# Shaping a minibinder for EspC

How can a small protein grip a helical surface where small hydrophobic side chains lie among long, charged ones? That is the problem posed by EspC, an excreted virulence factor of the type VII (ESX) secretion system in Actinomycetes. A partner must cover alanines and valines while accommodating arginines and lysines that are already comfortable in water.

Target sequence: MGSGQKRLDEIAGIEFRGKVPATVAAYAKATQRFAHDLARELDAAESAAEAAMGQLKGHPLLRGVDIRARAWWVSRHLREARELVQGVSAEAVKFNVQFRQEFLEAMNEQRSGKRSEYKGKVDL

Starting minibinder, 66 residues: QSARQKRMNAIYDEIAKKWDVYIDALEALSDADDEDVEEARAIANEAFRDLVTYPIKHLPKPFKNL

Predicted starting complex, target first:
Amino acid sequence: MGSGQKRLDEIAGIEFRGKVPATVAAYAKATQRFAHDLARELDAAESAAEAAMGQLKGHPLLRGVDIRARAWWVSRHLREARELVQGVSAEAVKFNVQFRQEFLEAMNEQRSGKRSEYKGKVDL
Amino acid sequence: QSARQKRMNAIYDEIAKKWDVYIDALEALSDADDEDVEEARAIANEAFRDLVTYPIKHLPKPFKNL
Repeated sequence: MGSGQKRLDEIAGIEFRGKVPATVAAYAKATQRFAHDLARELDAAESAAEAAMGQLKGHPLLRGVDIRARAWWVSRHLREARELVQGVSAEAVKFNVQFRQEFLEAMNEQRSGKRSEYKGKVDL
Repeated sequence: QSARQKRMNAIYDEIAKKWDVYIDALEALSDADDEDVEEARAIANEAFRDLVTYPIKHLPKPFKNL
């Protein structure tokens, strides 16, 4: 797995230039991959944190304390963070989906050879 | 690593593959000769459909609203 900085550099390096369908897809892919990498790390961190707190079982200052319940309660914040990251992942897909929904007809006509006097910096 | 974690990682990996298929299909469509355009478009449309439908089926609630 690459470092988080490499993922961010990949995202920052994508410019919305030239063929927009490909660059929109590339950006959505890179953003979602970063989100999934973070979701993997949060899954691992939740498990590791819950296990570490579980090792407090038998601690003299915690006698009579439900260690499993408390560890679960603390770790819930990492579960919540993972849910938020899945939202980032979903929005990355929606970015690509919405682009196609708004521009699909033009994408099909572009390939059919319909001419345009358009001179913008980006194209379909 | 829990059973849920293994399942989620496999889903993430499959989604990454579907992006690669879709992006490759878009490039092929852009480069296709006139006689190949309809096939290239069909391939890109299928890859797009797979890319959208797979997360809806396999991921949590945020993807149910795609």

All structures and binding effects described here come from computational prediction, not from laboratory measurement. Each mutant is made from the best design so far, the current lead, and compared with it.

## 1. N9D

Asn9, in the binder's first helix, rests against the target's Arg40 and hydrogen-bonds to it. Can you tell what N9D does to affinity?

It raises predicted affinity, and the mutant becomes the current lead. Asp9 forms a salt bridge with Arg40 and a hydrogen bond with target His36. Adding negative charge without adding bulk probably suits this spot beside an arginine.

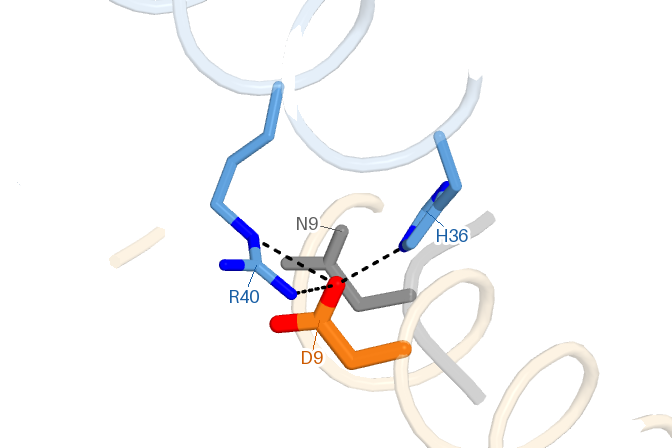
N9D beside target His36 and Arg40, with the old side chain gray, the new one orange and target residues blue. The close-ups each come from a single predicted structure, whose polar contacts are dashed; the text counts only contacts that most of the models share.

## 2. P60V

Pro60, in the binder's closing loop, only grazes target Gln86. In which direction does P60V push binding?

Downward, by prediction, so Pro60 stays. Val60 finds no lasting contact, and binder Pro62 loses its packing against Gln86. A side chain that branches near the backbone may disturb the loop's shape.

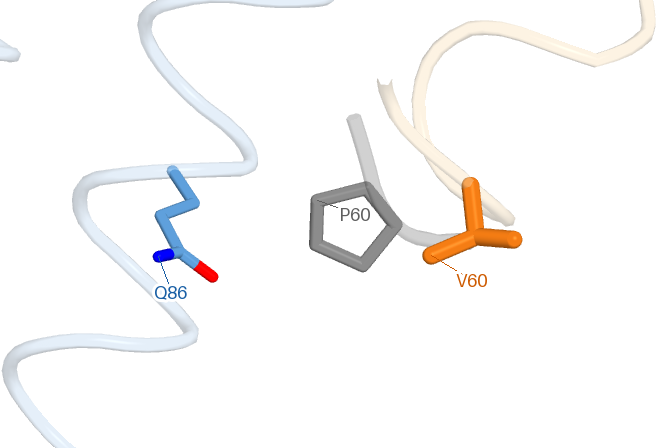
P60V near target Gln86.

## 3. E27P

Glu27, in the binder's first helix, brushes target Ala22. What does E27P do to the binder's affinity?

Nothing meaningful in the model, and it is not kept. Pro27 has no stable target contact. Proline usually strains a helix, but contacts gained elsewhere, including binder Tyr22 with target Arg100, may offset those lost.

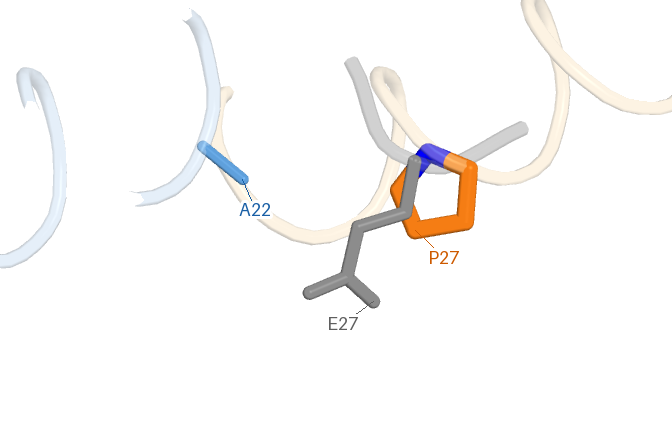
E27P near target Ala22.

## 4. P62S

The binder's loop residue Pro62 leans on target Gln86. Is the P62S mutant a weaker or stronger partner?

Apparently neither, as computed, so Pro62 remains. Ser62 only skims target Gln86 and Ala90, suggesting that the proline's packing contributes little.

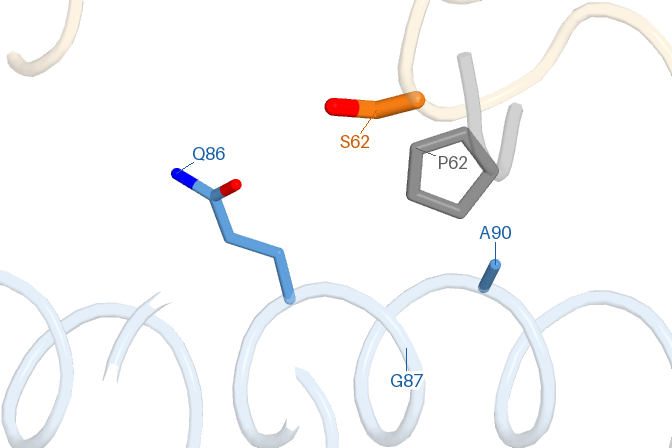
P62S with target Gln86, Gly87 and Ala90.

## 5. V21T

Val21, in the binder's first helix, has no persistent contact with EspC. What would you say V21T does to affinity?

It leaves predicted affinity about unchanged and is set aside. Threonine has a similar shape and is equally uninvolved with the target, which likely explains the indifference.

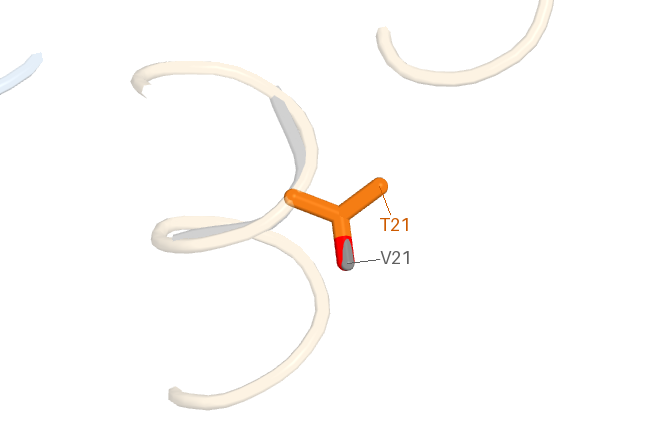
V21T, with no target residue near enough to draw.

## 6. F63Y

Phe63, in the binder's closing loop, lies against target Ser89 and Ala90. Which way does Tyr in its place push binding?

Nowhere; modelled binding stays put, and so does the current lead. Tyr63 covers target Ala90 and Val93, so either ring seems able to serve this patch.

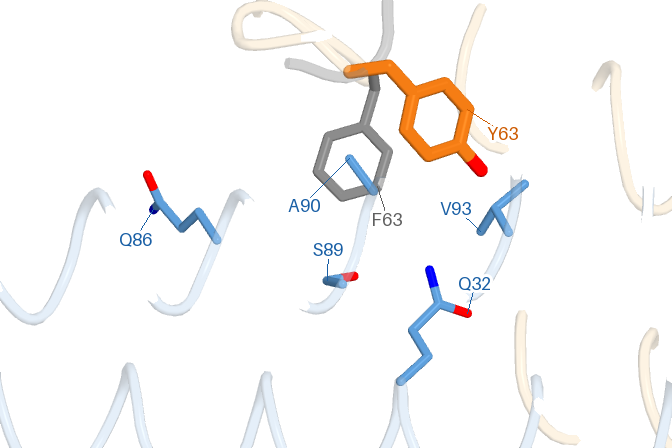
F63Y with target Ser89, Ala90, Val93 and their neighbours.

## 7. F48D

Phe48, in the binder's second helix, presses against target Val97 and Arg100. What does F48D do to affinity?

Predicted affinity holds steady, and Phe48 is retained. Asp48 hydrogen-bonds to target Asn96 and lies along Arg100, forming a salt bridge. These polar contacts plausibly compensate for the missing ring.

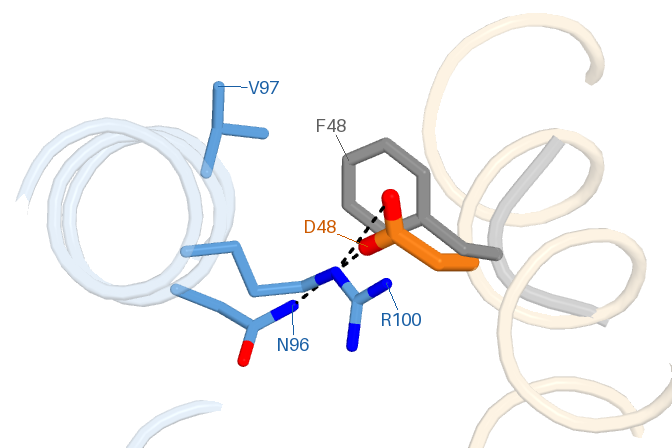
F48D with target Asn96, Val97 and Arg100.

## 8. V37F

Val37, early in the binder's second helix, makes no lasting target contact. Is the V37F mutant a weaker or stronger partner?

Stronger, the prediction suggests, and V37F joins N9D in the current lead. Phe37 settles against target Asn108 and Arg111, while binder Glu38 gains a hydrogen bond to target Ser112. The ring probably spans a gap that valine cannot, offering a flat face to the arginine.

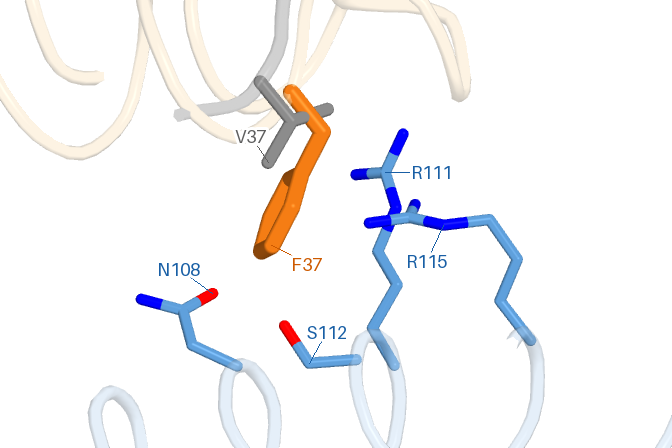
V37F with target Asn108, Arg111, Ser112 and Arg115.

## 9. D34L

Asp34, near the start of the binder's second helix, forms a salt bridge with target Arg115. Can you tell what D34L does to affinity?

It leaves computed affinity much the same and is not adopted. Leu34 has no regular target partner, though the backbone of binder Leu29 gains a hydrogen bond to target Arg111. The lost bridge may be worth little, as is common at an interface's edge.

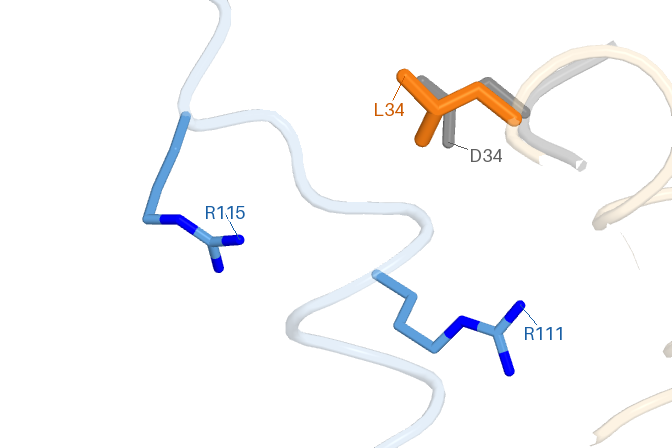
D34L near target Arg111 and Arg115.

## 10. F48Y

Binder Phe48 still sits against target Val97 and Arg100. In which direction does F48Y push binding?

Sharply downward in the prediction, so the mutant is dropped. It cannot be placed reliably on EspC, leaving no contacts to explain the result. Since the smaller aspartate is tolerated, one guess is that tyrosine's added hydroxyl lacks room.

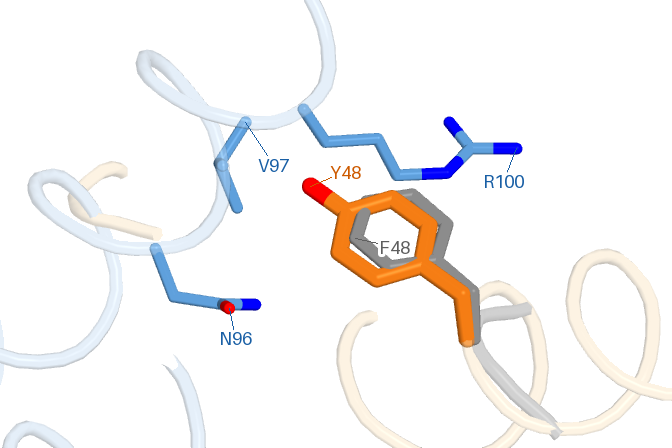
F48Y overlaid on the current lead's pose, with target Asn96, Val97 and Arg100.

## 11. D34E

Binder Asp34 pairs with target Arg115, and glutamate offers the same charge on a longer arm. What does D34E do to affinity?

Nothing meaningful is predicted, so Asp34 stays. Glu34 gives up the bridge and rests against target Lys114. With leucine also tolerated, this position appears undemanding.

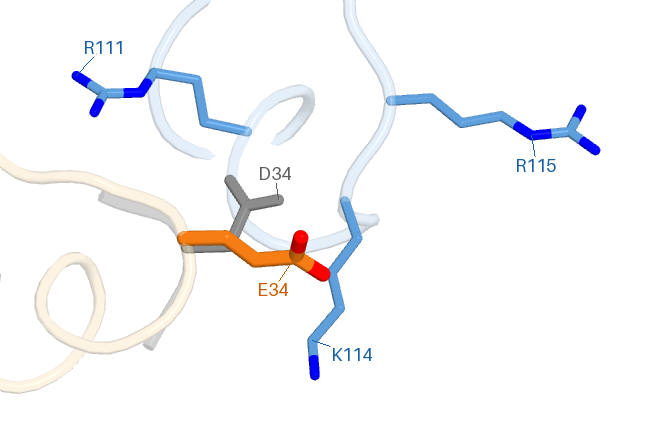
D34E with target Arg111, Lys114 and Arg115.

## 12. I23L and E27L

In the binder's first helix, Ile23 contacts target Ala25 and Ala26, and Glu27 now lies against target Lys19 and Ala22. Is the mutant with both I23L and E27L a weaker or stronger partner?

Much weaker, as modelled, and it is discarded. The binder docks differently, with Leu23 on target Gln86, Ser89 and Ala90, and Leu27 on target Gln32 and Val93. A reshaped, greasier face may favor another placement, but neither substitution can be blamed alone.

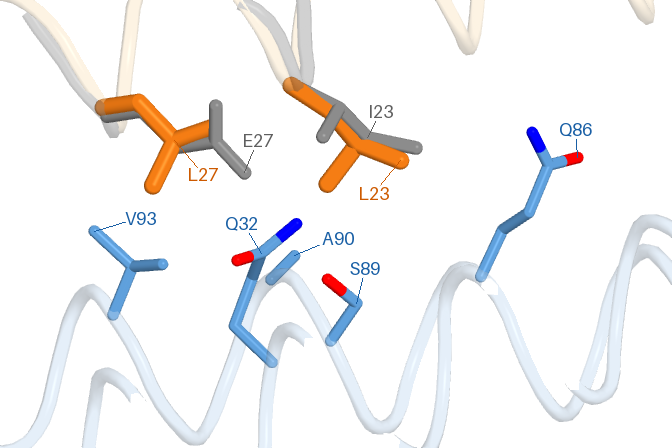
I23L and E27L, with the old binder overlaid on the new pose beside target Gln32, Gln86, Ser89, Ala90 and Val93.

## 13. D20S and P62N

Asp20, in the binder's first helix, forms a salt bridge with target Lys29, while its loop residue Pro62 touches target Gln86. What would you say D20S and P62N together do to affinity?

They leave predicted affinity essentially unchanged, and neither is kept. Ser20 hydrogen-bonds to Lys29 and Asn62 to Gln86, so the new bonds may roughly replace the old contacts.

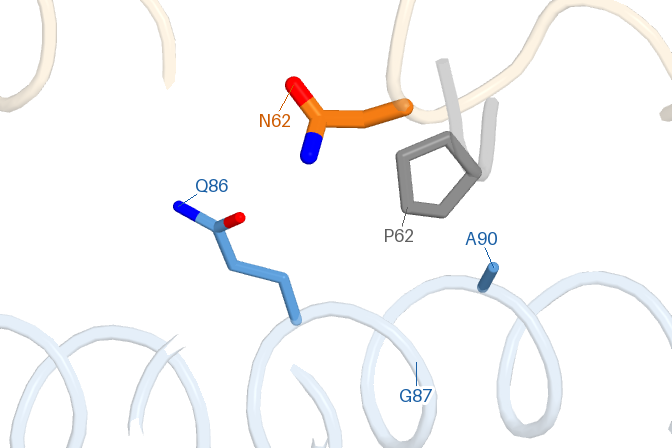
P62N with target Gln86, Gly87 and Ala90.

## 14. W19E

Trp19, in the binder's first helix, nestles among target Ala25, Ala28, Lys29, Val93 and Asn96 and hydrogen-bonds to Gln32. Which way does W19E push binding?

Steeply downward, by prediction, so Trp19 stays. No dependable bound arrangement emerges. The broad indole ring spans neighbouring target helices, and glutamate probably cannot fill that space or tolerate its largely nonpolar lining.

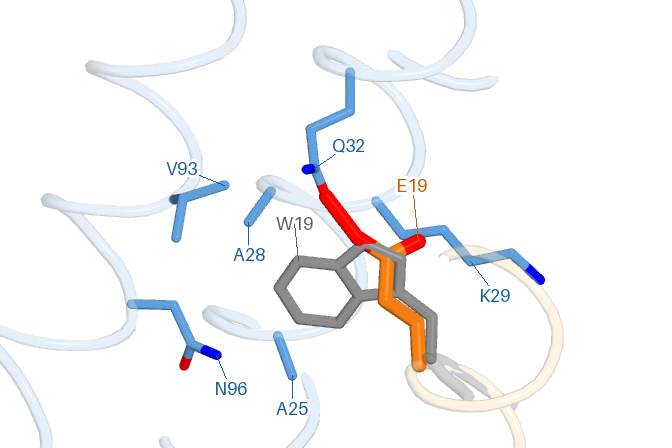
W19E with target Ala25, Ala28, Lys29, Gln32, Val93 and Asn96.

## 15. F37N

Binder Phe37 lies against target Asn108 and Arg111. What does F37N do to affinity?

It lowers computed affinity, and Phe37 is retained. Asn37 scarcely reaches Arg111, and the hydrogen bond from binder Glu38 to target Ser112 disappears. Both valine and asparagine fall short of phenylalanine, suggesting that reach and packing surface matter here.

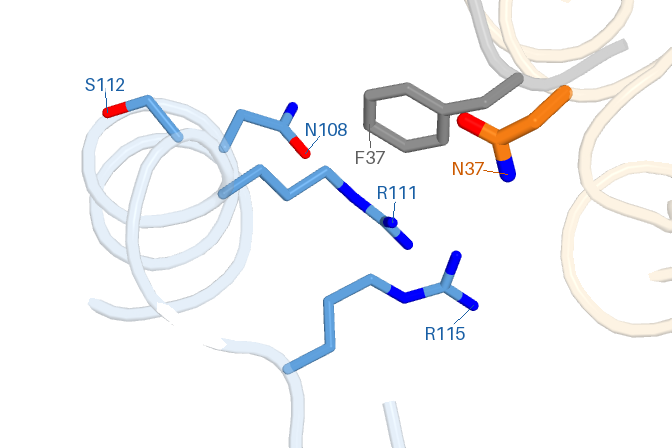
F37N with target Asn108, Arg111, Ser112 and Arg115.

## 16. N45D and P55Q

In the binder's second helix, Asn45 hydrogen-bonds to target Arg100, and Pro55 has no consistent target contact. Is the mutant with N45D and P55Q a weaker or stronger partner?

Far stronger, it appears from the model, and both substitutions enter the current lead. Asp45 forms a salt bridge with Arg100, while Gln55 hydrogen-bonds to target Gln32 and packs against Val93. Charge pairing, the added contacts and removal of a helical proline could all help, but their shares cannot be separated.

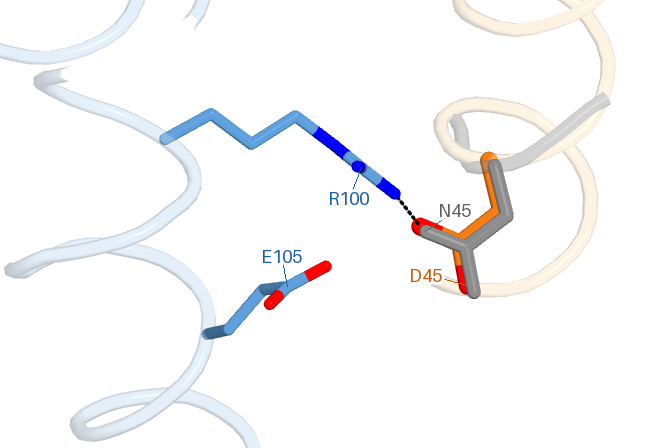
N45D with target Arg100 and Glu105.

## 17. Y12G and Q55L

Tyr12, in the binder's first helix, rests on target Gln32 and His36, and binder Gln55 engages target Gln32 and Val93. Can you tell what Y12G with Q55L does to affinity?

The pair greatly lowers predicted affinity and is rejected. The model finds no trustworthy placement. Glycine removes a ring and tends to loosen helices, while leucine's side chain cannot hydrogen-bond to Gln32, so either or both may be responsible.

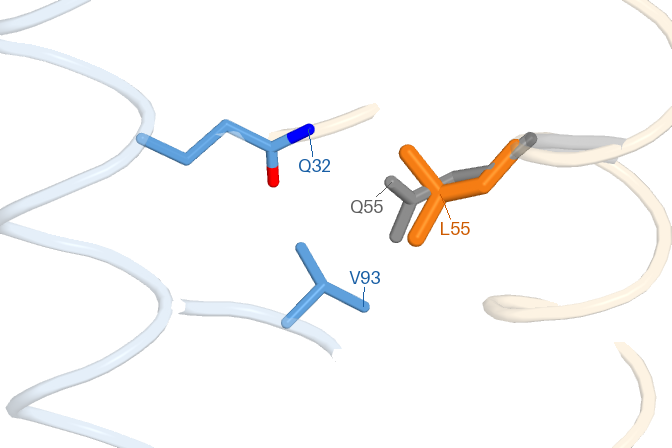
Q55L overlaid on the current lead's pose, with target Gln32 and Val93.

## 18. A16D

Ala16, in the binder's first helix, makes only glancing contact with target Lys29. In which direction does A16D push binding?

Nowhere much, as computed, and Ala16 stays. Asp16 lies against target Arg33 and forms a salt bridge with it, but binder Trp19 loses its packing on target Val93. The gain and loss may cancel.

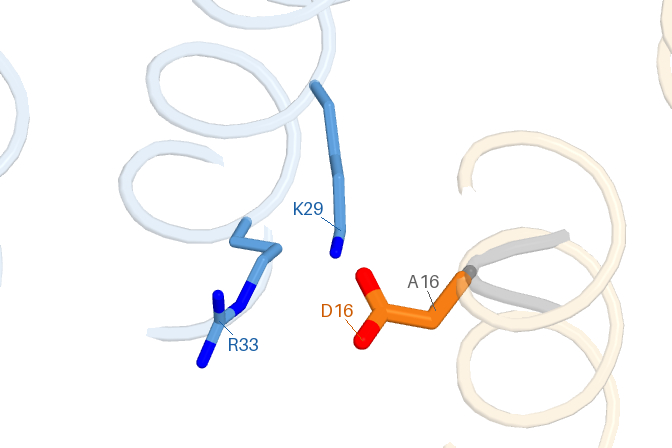
A16D with target Lys29 and Arg33.

## 19. P60A

The binder's loop residue Pro60 lightly brushes target Gln86. What does P60A do to affinity?

Nothing meaningful; predicted affinity holds steady and the current lead stands. Ala60 keeps the same faint contact. Valine's poorer showing therefore probably reflects its branched bulk more than any need for proline.

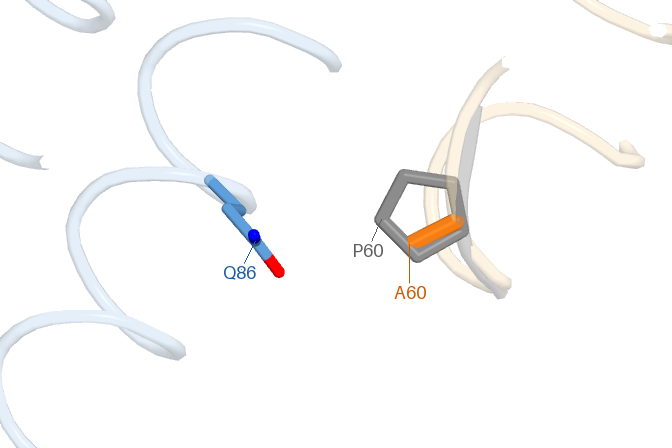
P60A near target Gln86.

## Which design comes out best?

The design carrying N9D, V37F, N45D and P55Q does. It is predicted to bind far better than the starting design, and its interface is modelled with confidence.

Final sequence: QSARQKRMDAIYDEIAKKWDVYIDALEALSDADDEDFEEARAIADEAFRDLVTYQIKHLPKPFKNL

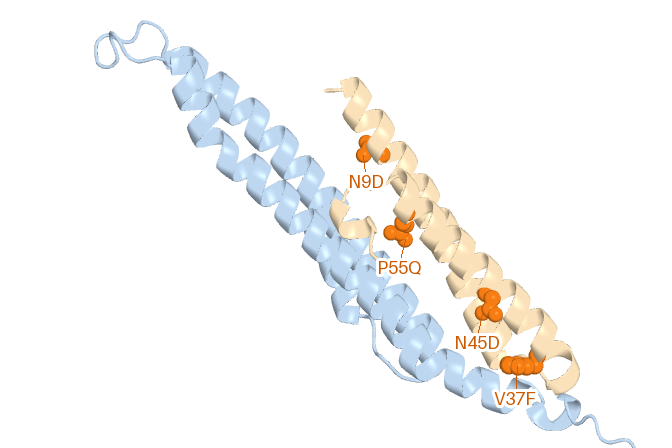
The final complex, with EspC pale blue, the binder pale orange and the side chains from N9D, V37F, N45D and P55Q as orange spheres.

## What does EspC want from a binder?

The predictions favor a large aromatic anchor, binder Trp19, over the patch around target Ala25, Ala28 and Val93. They also favor a ring at binder position 37 that reaches target Asn108 and Arg111. Binder Tyr12 and Ile23 look worth keeping for their packing, although each is changed only alongside another residue.

Around that packing, the predictions favor short acidic side chains facing particular arginines: binder Asp9 at target Arg40, and binder Asp45 at target Arg100. The evidence for Asp45 is shared with binder Gln55, which reaches target Gln32 and Val93. Not every salt bridge pays, since adding one at binder position 16 or removing one at 34 changes little.

The substitutions to avoid, by these predictions, are glutamate in place of binder Trp19, a small side chain at 37, valine at 60, and the pairs I23L with E27L and Y12G with Q55L. Binder position 48 accepts phenylalanine or aspartate against target Arg100, but tyrosine there is strongly disfavored.